Substitutions in a nanobody modelled against a Paracoccaceae HPt domain-containing protein

The starting design was a 116-residue nanobody (VHH) that sat against a helical face of an HPt domain-containing protein from Paracoccaceae, using its CDR loops and part of its framework. The target sequence may be just one domain of that protein. All structures and binding outcomes described here were computed, and none was measured.

Target sequence: MIRQPFNDISPDEADADLSQALGLAQAMFVELIVERIMAFEAYRKLASLSDQPQLEMAKIADIAHKISGVGATLGFGKAGALAAELDRAISDNPARLANPDYLKQVVDPRLEALLDELESLLDA

Starting nanobody sequence: QVQLQESGGGLVQPGGSLRLSCAASGDVSSILGLGWYRQSPGKQRELVATITARGRAFHVYSVKGRFTISRENAKNAWYLQMNSLKPEDTGVYYCHARGAGGGGSWGQGTQVTVSS

The predicted pose of the binder on its target:
Amino acid sequence: MIRQPFNDISPDEADADLSQALGLAQAMFVELIVERIMAFEAYRKLASLSDQPQLEMAKIADIAHKISGVGATLGFGKAGALAAELDRAISDNPARLANPDYLKQVVDPRLEALLDELESLLDA
Amino acid sequence: QVQLQESGGGLVQPGGSLRLSCAASGDVSSILGLGWYRQSPGKQRELVATITARGRAFHVYSVKGRFTISRENAKNAWYLQMNSLKPEDTGVYYCHARGAGGGGSWGQGTQVTVSS
Repeated sequence: MIRQPFNDISPDEADADLSQALGLAQAMFVELIVERIMAFEAYRKLASLSDQPQLEMAKIADIAHKISGVGATLGFGKAGALAAELDRAISDNPARLANPDYLKQVVDPRLEALLDELESLLDA
Repeated sequence: QVQLQESGGGLVQPGGSLRLSCAASGDVSSILGLGWYRQSPGKQRELVATITARGRAFHVYSVKGRFTISRENAKNAWYLQMNSLKPEDTGVYYCHARGAGGGGSWGQGTQVTVSS
């Protein structure tokens, strides 16, 4: 959990060293979340351009699977739950991935919900 | 292929403000997000702020409340408004466009110097 105690630290010489170390750790955490958001957006874009989106959807499912596995352990329970729902919508229904209505009505809303949650973590 | 051009850097006194711009040309539809990075003398390039394809912004702790990343879609341009500048903000600022086409593109950088 990213908490606001970092926002209470004012820089001076000793506090500046601590503030810089905390800022670097927070930047690494944000880079991880941003990387996952970018990957989802990239694969969704590629799937939209593909006659056979199943490969791109498998990549989305793999990312979601990894988030669901780590999320419960690291205190990101809502992101983990949303990621598990997205993963199941893809992985349990491979034949339906060729159906544009399934992608629009089932997969995309789940991806959007997960993206909303990941972006909310950027605000903390 | 995407080309990025930074501008708006300069010399400013502590407490001053600058607005950095990043203009994109080329295959701008491939851009999925943008980050501003800085490199201080003798240090590694570090993230300062980023904005996602859906428009969600993030700012690292050391600049939160002082810097604001934004996008102007009509101009394919991104900005970093930098207020309450401090000497430790001195460095070369780079924009980095993220996309599917090869991982991303960097600008050449713009110098920001904060000195009394």

Residues are numbered sequentially along each chain, not by an antibody scheme. The binder's CDR2 met an acidic stretch near the target's C-terminus. There Arg54 formed salt bridges with the target's Glu112, Asp116 and Glu119 and lay against Leu115, while Arg56 rested on Glu119 and paired with Asp123. In the same loop, Thr52 touched the target's Ile37 and hydrogen-bonded to Glu119, Ala53 lay against Glu41, and Phe58 covered Val30 and Leu122.

From CDR1, Ser29 made a backbone hydrogen bond to the target's Lys45 and Leu32 touched Ala42, while Arg98 of CDR3 lay along the target's Met38. In the framework, Tyr37 and Leu47 met the target's Glu31, Val60 met Ala27, and Tyr61 met Gln26. Each variant was built on the working design, meaning the best one so far, and compared with it.

Variant 1. S29Y, in CDR1, was predicted to bind worse. The backbone hydrogen bond from the binder's Ser29 to the target's Lys45 disappeared, and the tyrosine found no lasting contact of its own. Since the old bond used the main chain, the larger side chain may have acted indirectly, by changing how the loop lay.

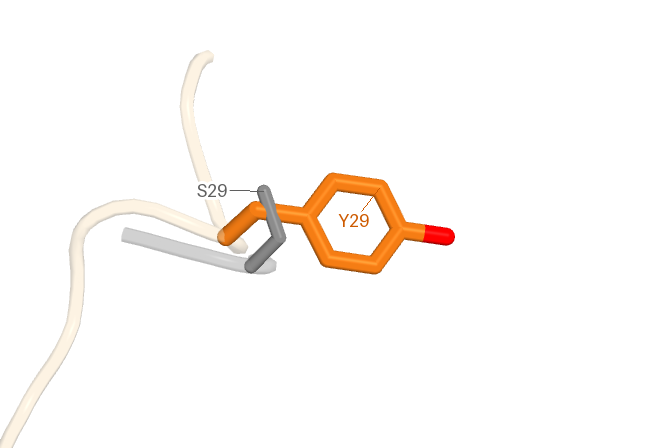
Close-up of S29Y, with the old side chain in gray and the new one in orange; target residues are blue in these views, but none is near enough to be drawn here. Here and below, any dashes link polar atoms that lie close in one sampled model; the text goes by what most predictions agree on, which may be fewer bonds.

Variant 2. T52N and F58V together, both in CDR2, gave a large predicted loss. The model could no longer place the binder with confidence, so the new contacts were unknown. Thr52 had offered a methyl group suited to the target's Ile37 and a hydroxyl suited to Glu119, and Phe58 had spanned Val30 and Leu122. Asparagine lacks that methyl and valine has a much shorter reach, so either could have been responsible.

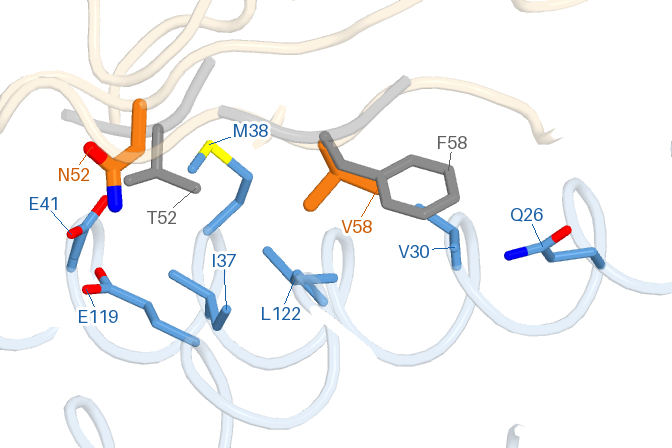
T52N and F58V laid onto the earlier design's pose, with target residues Gln26, Val30, Ile37, Met38, Glu41, Glu119 and Leu122.

Variant 3. With R56N in CDR2, predicted affinity fell. Asparagine still lay against the target's Glu119 and hydrogen-bonded to it, but the arginine's salt bridge to Asp123 was gone. A neutral hydrogen bond was apparently a poor replacement for a long, positive side chain on this acidic surface.

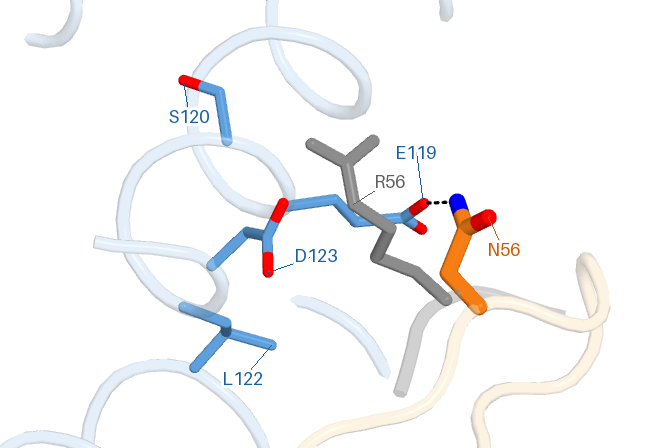
R56N beside the target's Glu119, Ser120, Leu122 and Asp123.

Variant 4. A53K made the nanobody less likely to bind, by the model. Ala53 had fitted against the target's Glu41, whereas lysine only grazed it and formed no salt bridge despite the opposite charge. The site probably suited a compact side chain better than a long, flexible one.

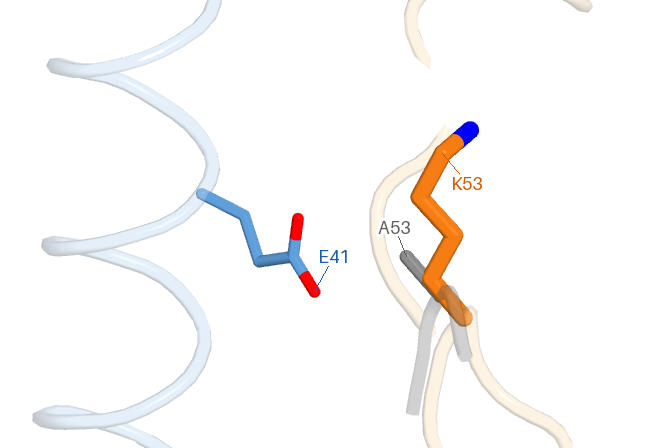
A53K beside the target's Glu41.

Variant 5. L32T, in CDR1, brought a predicted loss. The contact with the target's Ala42 gave way to one with Lys45, and the whole binder shifted, bringing its Phe58 onto the target's Val34 and its Ala100 onto Lys45. These additions evidently did not make up for the change. The shorter, more polar threonine may have been unable to hold the position that leucine had.

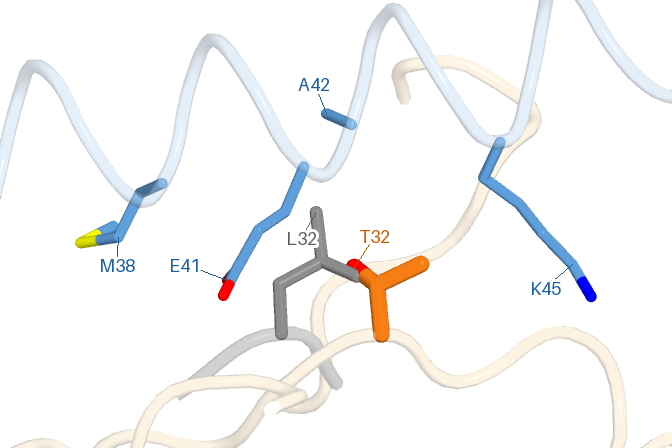
L32T with the target's Met38, Glu41, Ala42 and Lys45.

Variant 6. A53S was predicted to bind worse. Like lysine before it, serine kept only a marginal contact with the target's Glu41. Serine is small, so bulk alone could not account for both results. A small nonpolar group seemed the better fit, even beside a glutamate, whose side chain has a carbon stem to rest against.

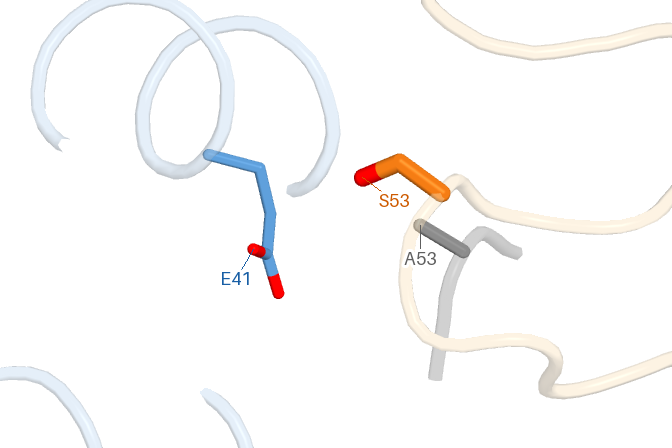
A53S next to the target's Glu41.

Variant 7. For G33R in CDR1 combined with R54D in CDR2, predicted affinity fell sharply. No reliable binding arrangement emerged. Aspartate put a negative charge where Arg54 had paired with the target's Glu112, Asp116 and Glu119, making repulsion a plausible cause. However, Gly33 had sat just within reach of the target's Met38, and an arginine there could have crowded the interface. The two effects were not separated.

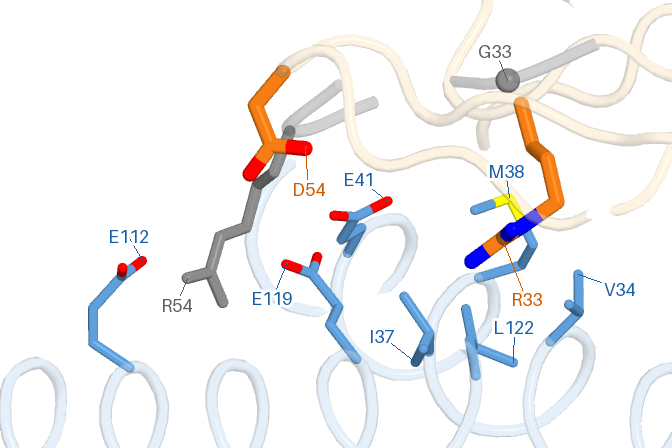
G33R and R54D laid onto the earlier design's pose, with target residues Val34, Ile37, Met38, Glu41, Glu112, Glu119 and Leu122.

Variant 8. The CDR2 pair T52D and A53G was far less likely to bind, by the model. The binder's position on the target became uncertain. Aspartate introduced a negative charge where threonine had touched the target's Ile37 and bonded to Glu119, and glycine removed the methyl group that had met Glu41. Both were chemically plausible costs, and neither was tried alone.

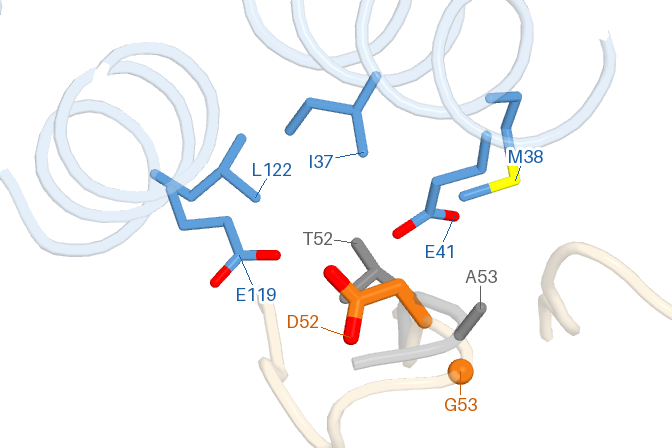
T52D and A53G laid onto the earlier design's pose, with target residues Ile37, Met38, Glu41, Glu119 and Leu122.

Variant 9. R98Q with A100S, both in CDR3, left predicted affinity about the same. Glutamine stayed on the target's Met38, as arginine had. Serine reached the target's Lys45 and Leu46, where alanine had merely brushed Ala42. The binder's Leu32 also picked up Lys45, and its Phe58 picked up Val34. The wider contact brought no net benefit, although opposing effects could have cancelled, and the pair was not kept.

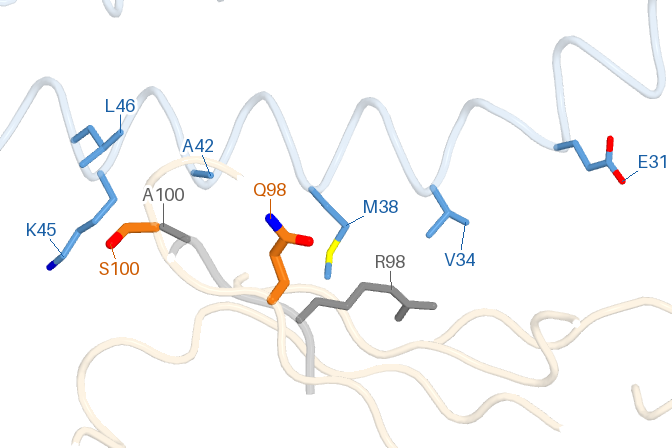
R98Q and A100S with the target's Glu31, Val34, Met38, Ala42, Lys45 and Leu46.

Variant 10. R56D produced a large predicted loss. The model found no convincing placement for the binder. Across this CDR2 position, positive arginine did best, neutral asparagine worse and negative aspartate much worse. That order pointed to charge, with the aspartate probably repelled by the target's Glu119 and Asp123.

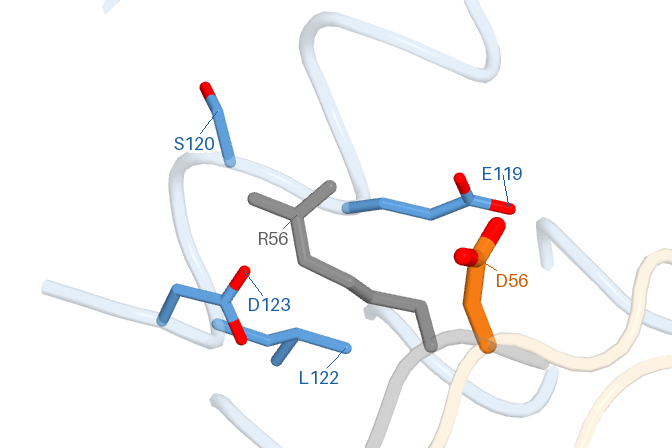
R56D with the target's Glu119, Ser120, Leu122 and Asp123.

Variant 11. A57K, in CDR2, lowered predicted affinity. Both alanine and lysine made only glancing contact with the target's Asp123, so the added positive charge gained no salt bridge. The contacts did not explain the loss.

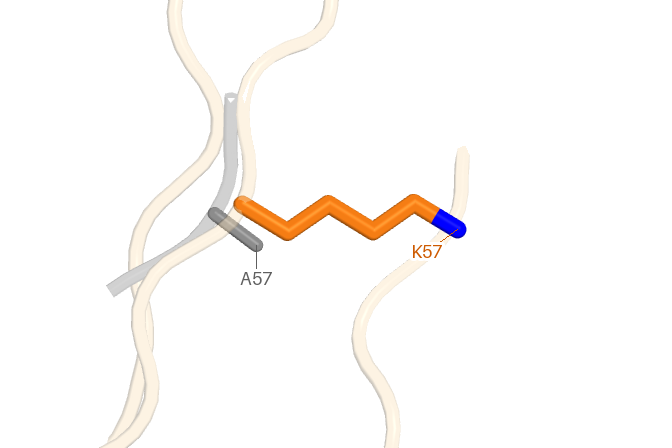
Close-up of A57K, with no target residue near enough to be drawn.

Variant 12. A100V and G104H, both in CDR3, gave a predicted gain and were carried into the working design. Valine settled against the target's Lys45 and Leu46, while position 104 had no sustained target contact before or after. Elsewhere, the binder's Leu32 added Lys45, Leu47 added Val34, and Arg54 made a backbone hydrogen bond to Glu41. Serine had reached the same two residues from position 100 in variant 9, but valine's nonpolar branches may have better suited the leucine and the lysine's carbon chain. An indirect contribution from His104 could not be excluded.

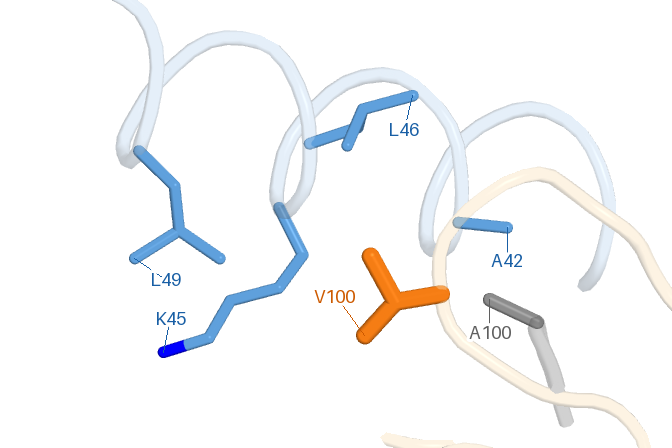
A100V with the target's Ala42, Lys45, Leu46 and Leu49.

Variant 13. With L32W, the nanobody was less likely to bind, by the model. Tryptophan kept leucine's contacts with the target's Ala42 and Lys45 and extended to Met38 and Glu41, and the binder's Arg56 gained a hydrogen bond to the backbone of Glu119. However, Leu47 came away from the target's Val34, and Arg98 from Met38. The large ring seemed to gain its contacts at the expense of other binder residues. Taken with L32T, this suggested a site suited to a medium-sized hydrophobic side chain.

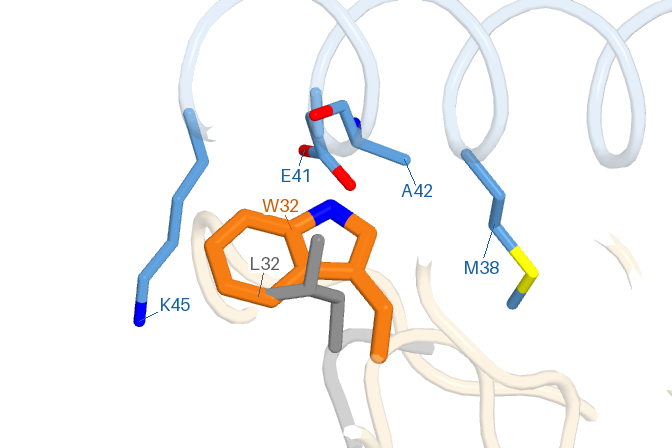
L32W with the target's Met38, Glu41, Ala42 and Lys45.

Variant 14. R98Y was predicted to bind better, and it joined the working design. Arg98 had by then been pairing with the target's Glu35 as well as lying on Met38. Tyrosine gave up that salt bridge, stayed on Met38 and hydrogen-bonded to Glu41. The binder's His96 also reached Met38, and Gly101 formed a main-chain hydrogen bond with the backbone of Ala42. In exchange, Thr50 lost its contact with the target's Val34, and Arg54 lost its backbone bond to Glu41. An aromatic ring against methionine, tipped with a hydroxyl for the nearby glutamate, probably fitted this spot better than a flexible, charged chain.

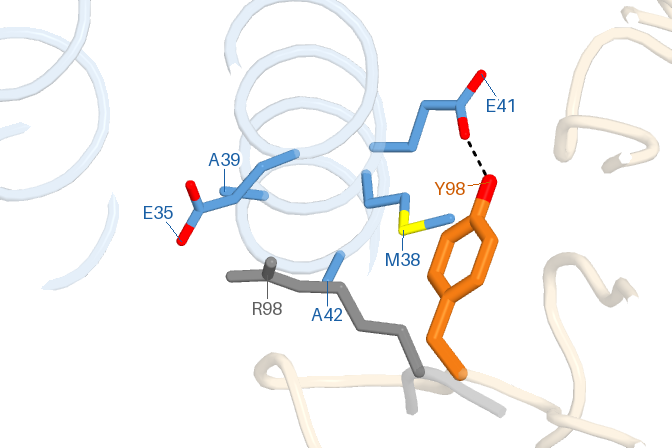
R98Y with the target's Glu35, Met38, Ala39, Glu41 and Ala42.

Variant 15. When Y98R was combined with G101S, predicted affinity fell. The restored arginine touched the target's Met38 but lacked tyrosine's bond to Glu41. Ser101 did not keep glycine's backbone bond to Ala42, and His96 left Met38. The binder's Thr50 and Arg54 regained their contacts with Val34 and Glu41, respectively. This largely undid the contact changes of variant 14 and agreed with a preference for tyrosine, leaving the serine's own effect unknown.

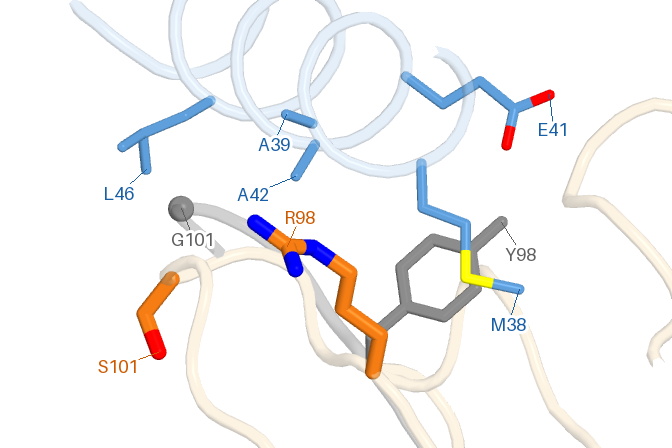
Y98R and G101S with the target's Met38, Ala39, Glu41, Ala42 and Leu46.

Variant 16. F58Y in CDR2 with G102F in CDR3 was predicted to bind about as well as the working design. Phe58 had been covering the target's Val30, Val34 and Leu122, and tyrosine retained the latter two. Phe102 made no lasting contact where glycine had skimmed Ala42, and the backbone bond between the binder's Gly101 and Ala42 was lost. The added bulk found no new partner, and neither substitution was kept.

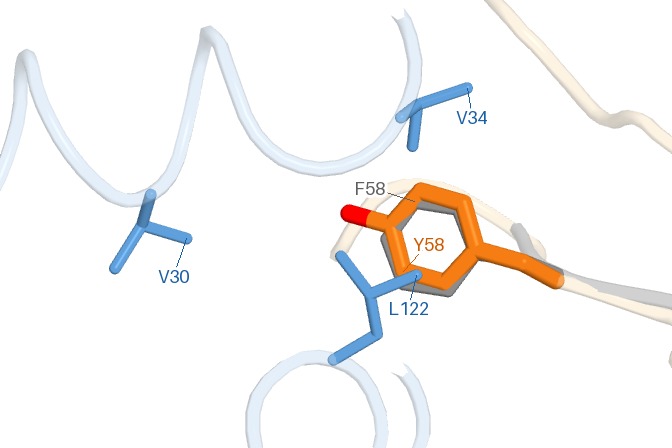
F58Y with the target's Val30, Val34 and Leu122.

Variant 17. F58I raised predicted affinity and was adopted. Isoleucine held the target's Val34 and Leu122 while letting go of Val30. The binder's Thr50 returned to Val34, Arg54 recovered its backbone bond to Glu41, and Tyr61 met Gln26, although Gly101 lost its bond to Ala42. Tyrosine had touched the same residues from position 58, so shape may have been the difference. A smaller, branched side chain could have let its neighbours settle more closely onto the target.

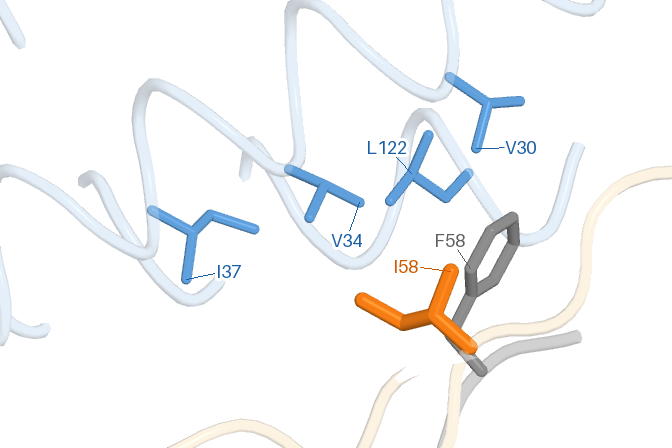
F58I with the target's Val30, Val34, Ile37 and Leu122.

The best design overall was variant 17, carrying F58I, R98Y, A100V and G104H. It was predicted to bind far better than the starting nanobody, and its interface was modelled with confidence.

Final nanobody sequence: QVQLQESGGGLVQPGGSLRLSCAASGDVSSILGLGWYRQSPGKQRELVATITARGRAIHVYSVKGRFTISRENAKNAWYLQMNSLKPEDTGVYYCHAYGVGGGHSWGQGTQVTVSS

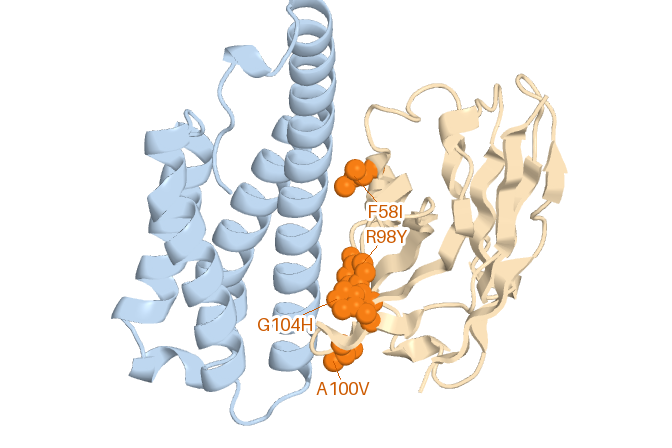
The whole final complex, with the target in pale blue, the binder in pale orange and the side chains that differ from the start as orange spheres.

For this target, the predictions favored a binder that matched the acidic stretch with well-placed positive charge. In the final design, Arg54 paired with the target's Glu112, Asp116 and Glu119, and Arg56 also paired with Glu119. The evidence for arginine was clearest at position 56, which was changed alone. Beside these, the predictions favored keeping Thr52 on the target's Ile37 and a small, nonpolar Ala53 against Glu41, though Thr52 was only ever replaced as part of a pair.

Across the rest of the face, they favored hydrophobic side chains of fitting size: Ile58 on the target's Val34 and Leu122, Leu32 on Ala42 and Lys45, and Tyr98 on Met38 with its hydroxyl available to Glu41. Val100 on the target's Lys45 and Leu46 fitted this pattern, although its gain was shared with His104. The binder's Leu47, Thr50, Val60, Tyr61, Lys64 and His96 completed the interface but were never varied.

The predictions argued against acidic residues in CDR2, lysine at binder positions 53 or 57, serine at 53, tyrosine at 29, and either threonine or tryptophan at 32. Touching more of the target was not enough for a predicted gain, and the favored side chains appeared to be those that filled their own site without displacing their neighbours.